User: The target is a bacterial DUF4440 domain-containing protein: MELTQYTDEQLWEIGNALMDNLMQASTEIDHQSHVQDFTQRLSDIVQPEYFERVVKKYQQEKGLFTARTPVDIFRRESSVAFVWKQGFSLAKGEFVAEMVMMKVDGRWLVDHAAVF

The starting binder is a nanobody: EVQLVESGGGLVKPGGSLRLSCAASGFTVSSIGMAWFRQAPGKEREFVSAITLFGSIYYADSVKGRFTISRDNAKNSLYLQMNSLRAEDTAVYYCAATTKPGKYLEYPDKMDYWGQGTLVTVSS

Predicted structure:
Amino acid sequence: MELTQYTDEQLWEIGNALMDNLMQASTEIDHQSHVQDFTQRLSDIVQPEYFERVVKKYQQEKGLFTARTPVDIFRRESSVAFVWKQGFSLAKGEFVAEMVMMKVDGRWLVDHAAVF
Amino acid sequence: EVQLVESGGGLVKPGGSLRLSCAASGFTVSSIGMAWFRQAPGKEREFVSAITLFGSIYYADSVKGRFTISRDNAKNSLYLQMNSLRAEDTAVYYCAATTKPGKYLEYPDKMDYWGQGTLVTVSS
């Protein structure tokens, strides 16, 4: 797959849409919607029991996701990584949100997502 | 009770600018997805721009580069800065909000709340 056909603006738009969806689904504790755009590899890792455990823990400690502020975009050989500053409703300070996406059979899929 | 009240519409010449405001009450503008739609006479309501609760911004192709959506948490308001206005931008502009995921912000039937609209007329 050639990433050179995409501008940074186009890639940010795609990445923001994927991240918005998986974060909204996480807030709603909706596993099916959360993983709907995941690669098979990531879906195999993020099973319902694991997902619920992670979500309940961060919601108890930090509350709900709030705004993300773009930090940077990293083009790899066959994937794109993103970093944002992430806020939470019950926690002070700035957290790191990161995501990796790749195009598989014409679809952009999430292969990694984490907030710390 | 949720209320959305638009203002800032008016008559402007082609190439001009207007800034629309949407004052929100009953919720915080940063806690919900919000969008602008418009409806020209005899046409269906169409998507203009949206901002998700996470801050991601989307524009209809016909307004990209000319319109800018923003929100101001202190004033609990959503804005649409409209530059380089054209005759085809003439419409009633509506502010809307929804609790549904951001991918649904382009669809009028997915909005939970609507303002009453403000008229923008672009004419020589």

Where do the two meet?

Expert: The site combines a helical stretch of the target, including E13, D20, M23 and Q24, with loop residue F65 and the strand from T66 to R68. In the binder's CDR2 loop, T52 and S56 hydrogen-bond to target D20, while F54 lies between helix and strand. Binder P101 in CDR3 rests against target Q24, and framework K64 forms a salt bridge with target E13. Numbering is sequential along each chain, with no antibody scheme applied. All structures and binding outcomes here are computed rather than measured.

User: What does T52S do in the binder's CDR2?

Expert: It is predicted to improve binding. Threonine both hydrogen-bonds to target D20 and presses against it; serine keeps the bond and gives up the packing. The hydroxyl seems to be the useful part, and may settle more easily without the neighbouring methyl group. This design becomes the running best.

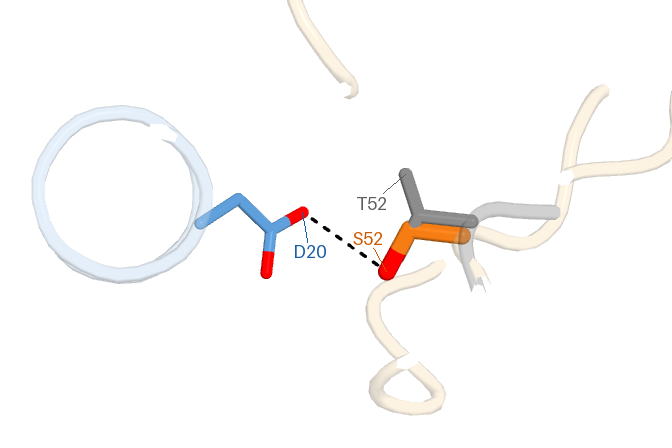
T52S beside target D20, with the old side chain gray, the new one orange and target residues blue. Here and below, any dashes link polar atoms that lie close in one sampled model; the text goes by what most predictions agree on, which may be fewer bonds.

User: What about L53K, next door?

Expert: Predicted affinity falls. Leucine only grazes target Q24, yet with lysine the binder has no reliable placement. A long, charged side chain may be awkward at this edge of the site, though the faint original contact does not explain the loss. L53 stays.

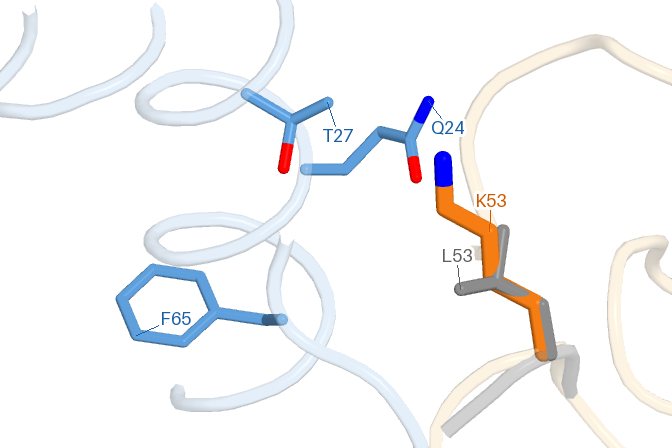
L53K laid onto the earlier design's pose, with target Q24, T27 and F65.

User: How does S31R in CDR1 fare?

Expert: Predicted affinity is about the same. Serine has no consistent contact with the target, and the longer arginine just brushes target L64 and S89. Reaching the surface apparently adds little without a firm interaction, and the mutation is not kept.

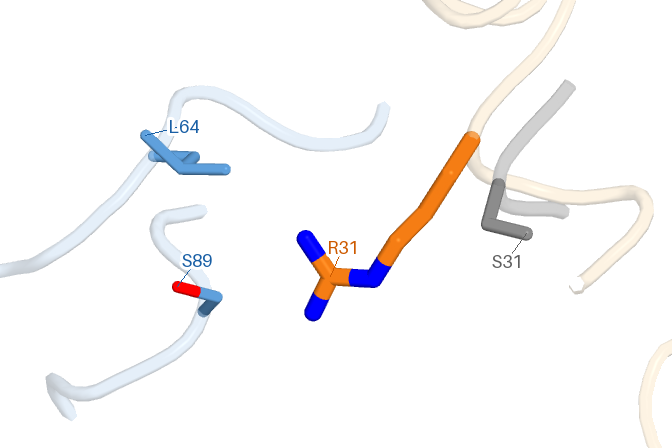
S31R with target L64 and S89.

User: And F54L, back in CDR2?

Expert: Predicted affinity falls sharply. Phenylalanine nestles against target D20, M23, Q24 and F65, while its backbone hydrogen-bonds to the backbone of target R68. The leucine design has no convincing bound arrangement. Leucine is also hydrophobic, but probably cannot cover this patch as a broad, flat ring does. F54 is retained.

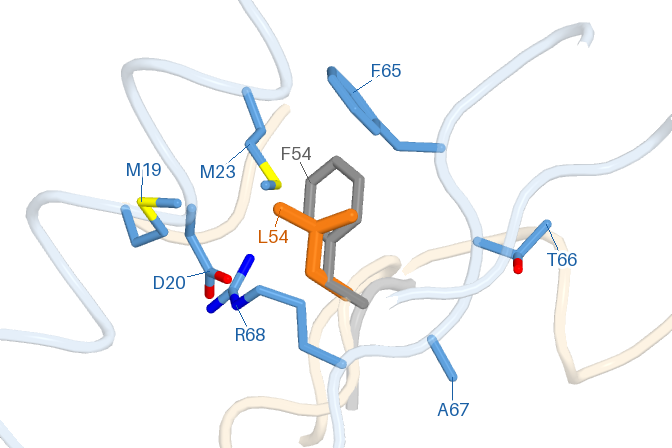
F54L laid onto the earlier design's pose, with target M19, D20, M23, F65, T66, A67 and R68.

User: What happens with L53I?

Expert: The mutation is predicted to be harmless, with no clear gain. Isoleucine branches closer to the backbone but skims target Q24 much as leucine does. Elsewhere, binder P101 picks up packing against target N21, without an evident benefit. The running best is unchanged.

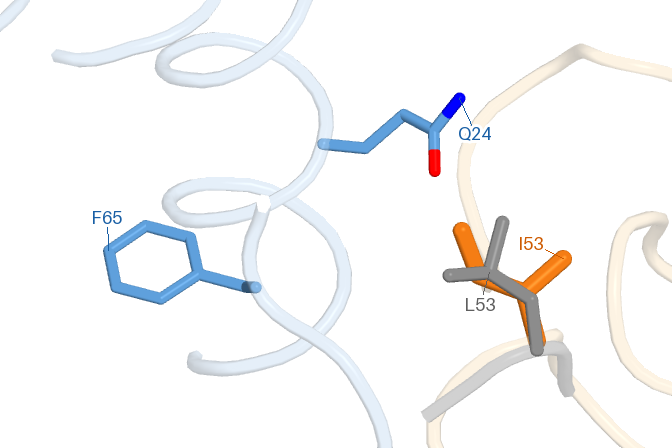
L53I with target Q24 and F65.

User: And L53S at the same position?

Expert: Predicted affinity again holds about level. The small, polar serine keeps the same glancing contact with target Q24. Since leucine, isoleucine and serine all serve, hydrophobic bulk seems unnecessary here, and lysine's difficulty more likely comes from its charge or length. The running best keeps leucine.

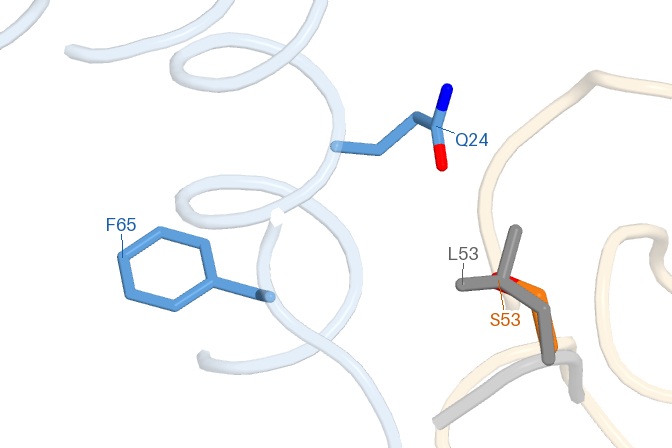
L53S with target Q24 and F65.

User: What does S52D do?

Expert: It is predicted to impair binding severely. Serine hydrogen-bonds to target D20, whereas the aspartate design cannot be placed with confidence. The likely cause is that a hydrogen-bond donor gives way to a carboxylate, setting one negative charge against another. S52 stays.

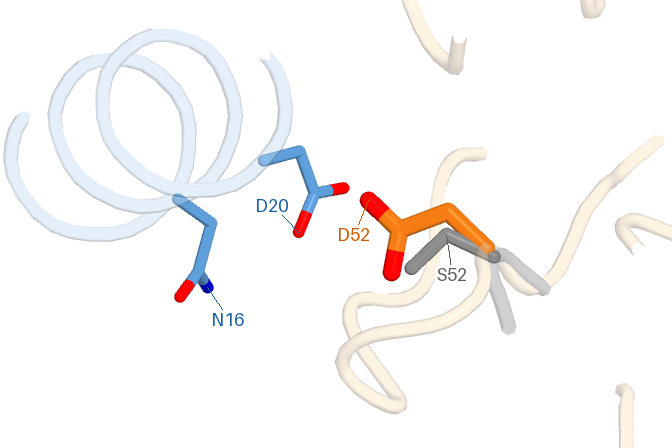
S52D laid onto the earlier design's pose, with target N16 and D20.

User: How about K103D in CDR3?

Expert: Predicted affinity is far lower. Lysine makes only light contact with target N21 and Q36, but with aspartate no dependable complex emerges. Those contacts do not account for so large a loss. One possibility is that reversing the charge is unfavorable near a helix carrying target D20. Lysine is kept.

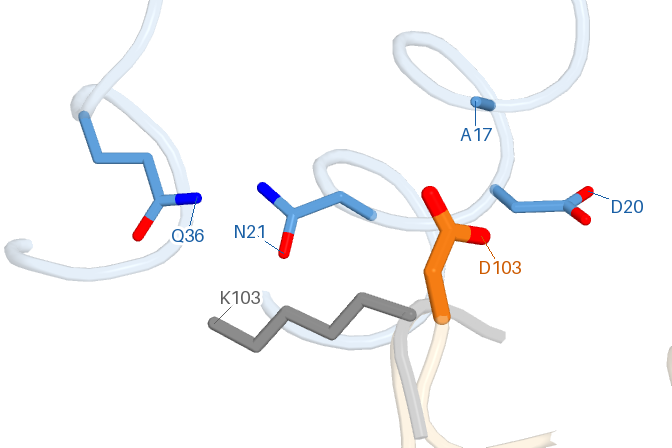
K103D laid onto the earlier design's pose, with target A17, D20, N21 and Q36.

User: What comes of S56N in CDR2?

Expert: This mutation is predicted to be very harmful. Serine sits against target N16 and hydrogen-bonds to target D20 and R68, linking helix and strand. With asparagine, the binder's position becomes uncertain. An amide can form hydrogen bonds too, but its extra reach probably does not match the spacing that suits a short hydroxyl. S56 remains.

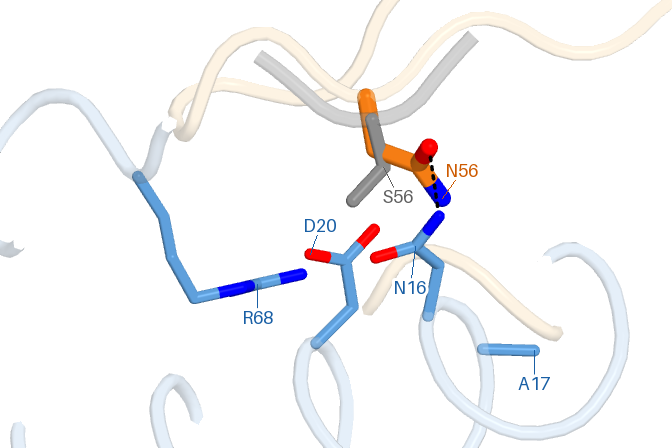
S56N with target N16, A17, D20 and R68.

User: And Y58R, further along CDR2?

Expert: There is little change in predicted affinity. In the running best, tyrosine hydrogen-bonds to target D20; arginine loses that bond and only brushes target E13. Either the bond contributes modestly, or a positive charge near these acidic residues makes up for it. The mutation is not carried forward.

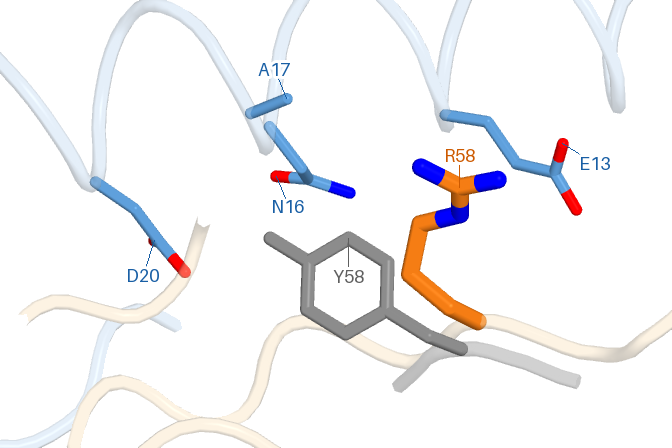
Y58R with target E13, N16, A17 and D20.

User: How does S56V compare with the running best?

Expert: Predicted affinity is lower. Valine has no hydroxyl to reproduce serine's hydrogen bonding with target D20 and R68, and its branched side chain may crowd target N16. That is an inference, since this design yields no trustworthy binding geometry. Serine stays.

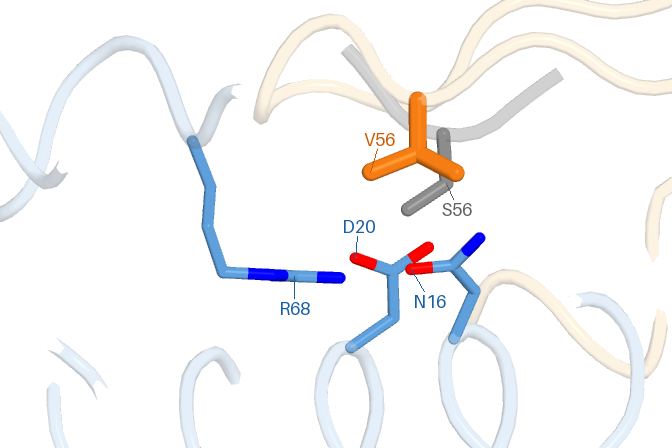
S56V with target N16, D20 and R68.

User: What does G102P do in CDR3?

Expert: Predicted affinity rises. Glycine has no lasting contact with the target, whereas the proline ring lies against target D20 and Q24, next to binder P101. Proline also restricts the backbone, so the loop may lose less freedom on binding. The running best now carries T52S+G102P.

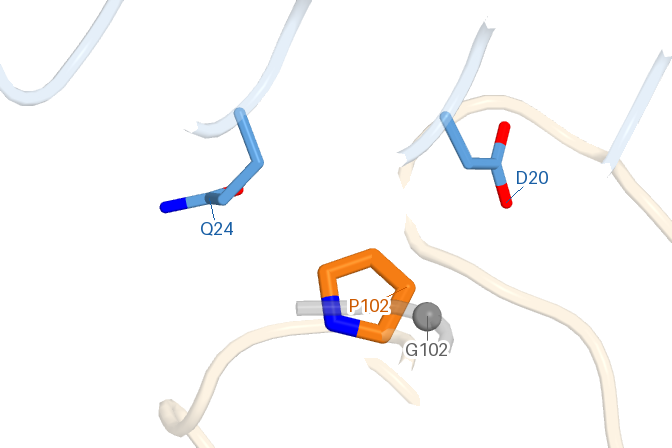
G102P with target D20 and Q24.

User: What does S56N do on this new background?

Expert: Once more, predicted affinity falls steeply. Serine still touches target N16 and bonds to target D20 and R68, and asparagine again leaves the complex poorly defined. The added CDR3 packing apparently cannot make up for disturbing this part of CDR2, so the mutation is dropped.

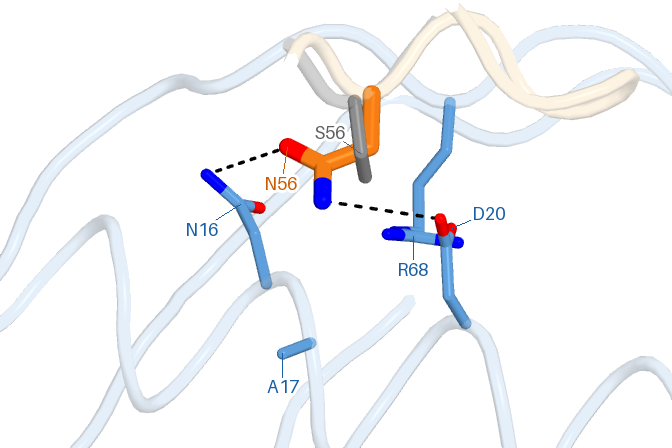
S56N alongside target N16, A17, D20 and R68.

User: How does F54T fare?

Expert: It is predicted to impair binding greatly. The phenylalanine ring spans target D20, M23, Q24 and F65, and the threonine design finds no reliable fit. A short, polar side chain probably leaves that patch uncovered. Threonine could in principle make the backbone bond to target R68, but the ring may be what holds that backbone in place. F54 stays.

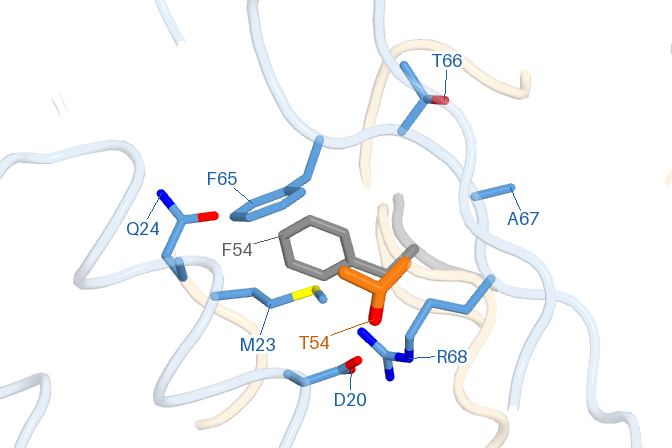
F54T laid onto the earlier design's pose, with target D20, M23, Q24, F65, T66, A67 and R68.

User: What about S56F?

Expert: Predicted affinity is much lower. Serine's close fit among target N16, D20 and R68 gives way to a complex with no credible arrangement. A large nonpolar ring probably crowds this polar spot while offering no substitute for the hydroxyl. The running best stands.

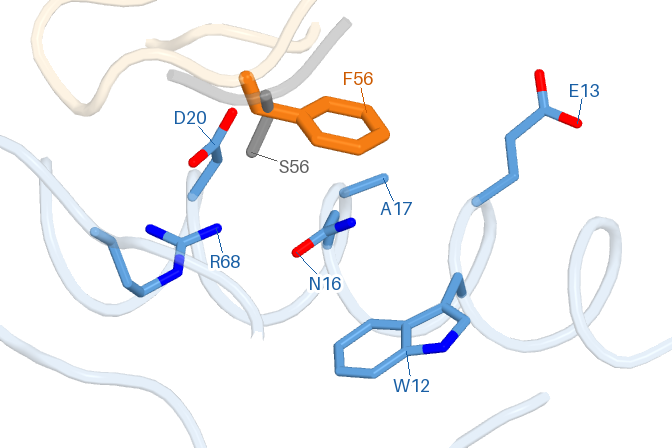
S56F with target W12, E13, N16, A17, D20 and R68.

User: And F54L, now that the binder has P102?

Expert: It is again predicted to be very harmful. Without the ring against target D20, M23, Q24 and F65, the binder's placement is unresolved. The same result on both backgrounds suggests that this patch needs phenylalanine's size and shape as well as its hydrophobicity. Leucine is not adopted.

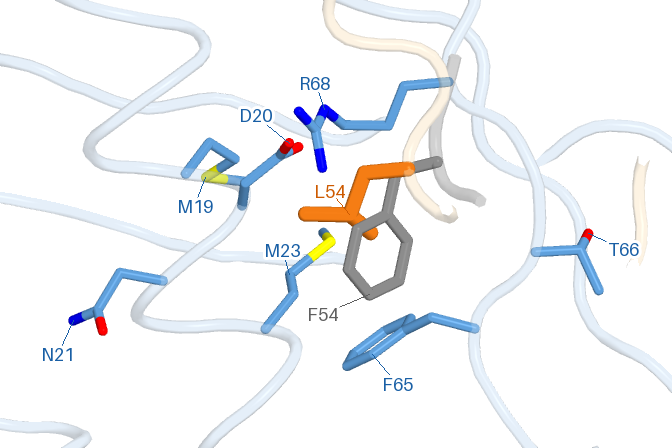
F54L laid onto the earlier design's pose, with target M19, D20, N21, M23, F65, T66 and R68.

User: What happens with I57P in CDR2?

Expert: The mutation is predicted to be helpful. Isoleucine makes no persistent target contact, and proline only grazes target N16, so contacts hardly explain the gain. Proline may instead steady the backbone between binder S56 and Y58, which both hydrogen-bond to target D20. I57P joins the running best.

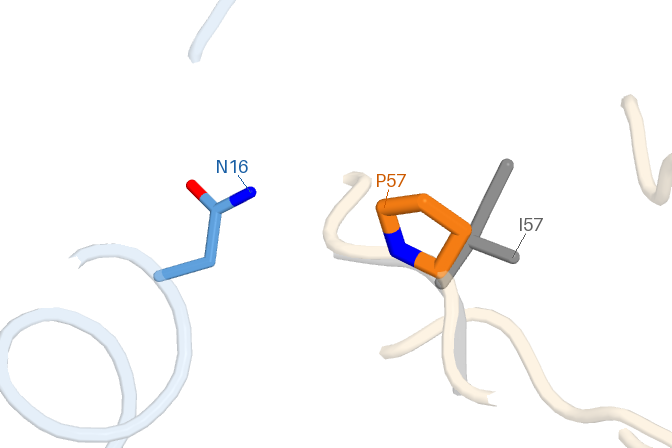
I57P with target N16.

User: Which design is best overall?

Expert: It is T52S+I57P+G102P. Its predicted affinity is far higher than that of the starting design, and its interface is modelled with moderate confidence.

Its sequence is: EVQLVESGGGLVKPGGSLRLSCAASGFTVSSIGMAWFRQAPGKEREFVSAISLFGSPYYADSVKGRFTISRDNAKNSLYLQMNSLRAEDTAVYYCAATTKPPKYLEYPDKMDYWGQGTLVTVSS

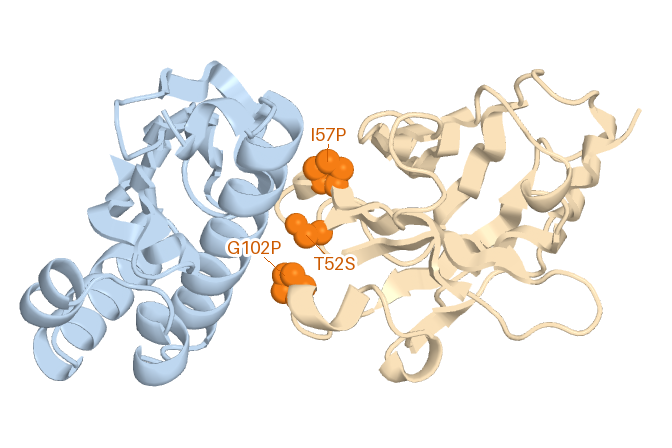
The whole final complex, with the target pale blue, the binder pale orange and the side chains changed by T52S+I57P+G102P as orange spheres.

User: What does this target want from a binder?

Expert: The predictions favor a CDR2 that surrounds target D20 with hydroxyl groups and lays an aromatic ring beside it. Serine is preferred at binder position 52, and also at 56, where it links target D20 and R68. Phenylalanine at binder position 54 covers the patch around target M23, Q24 and F65 and pairs its backbone with target R68. Binder Y58 rests on target A17 and bonds to D20, although arginine does about as well in its place.

Around that core, the predictions favor proline at binder position 102, which packs against the target helix alongside P101, and at 57, where it may support the loop's shape. Binder K64 keeps its salt bridge to target E13, but no mutation tests its importance.

The binder changes they argue against are leucine or threonine at 54, larger side chains such as asparagine, valine or phenylalanine at 56, aspartate at 52 or in place of K103, and lysine at 53. Isoleucine or serine at 53 and arginine at 31 are tolerated, with no predicted gain in affinity.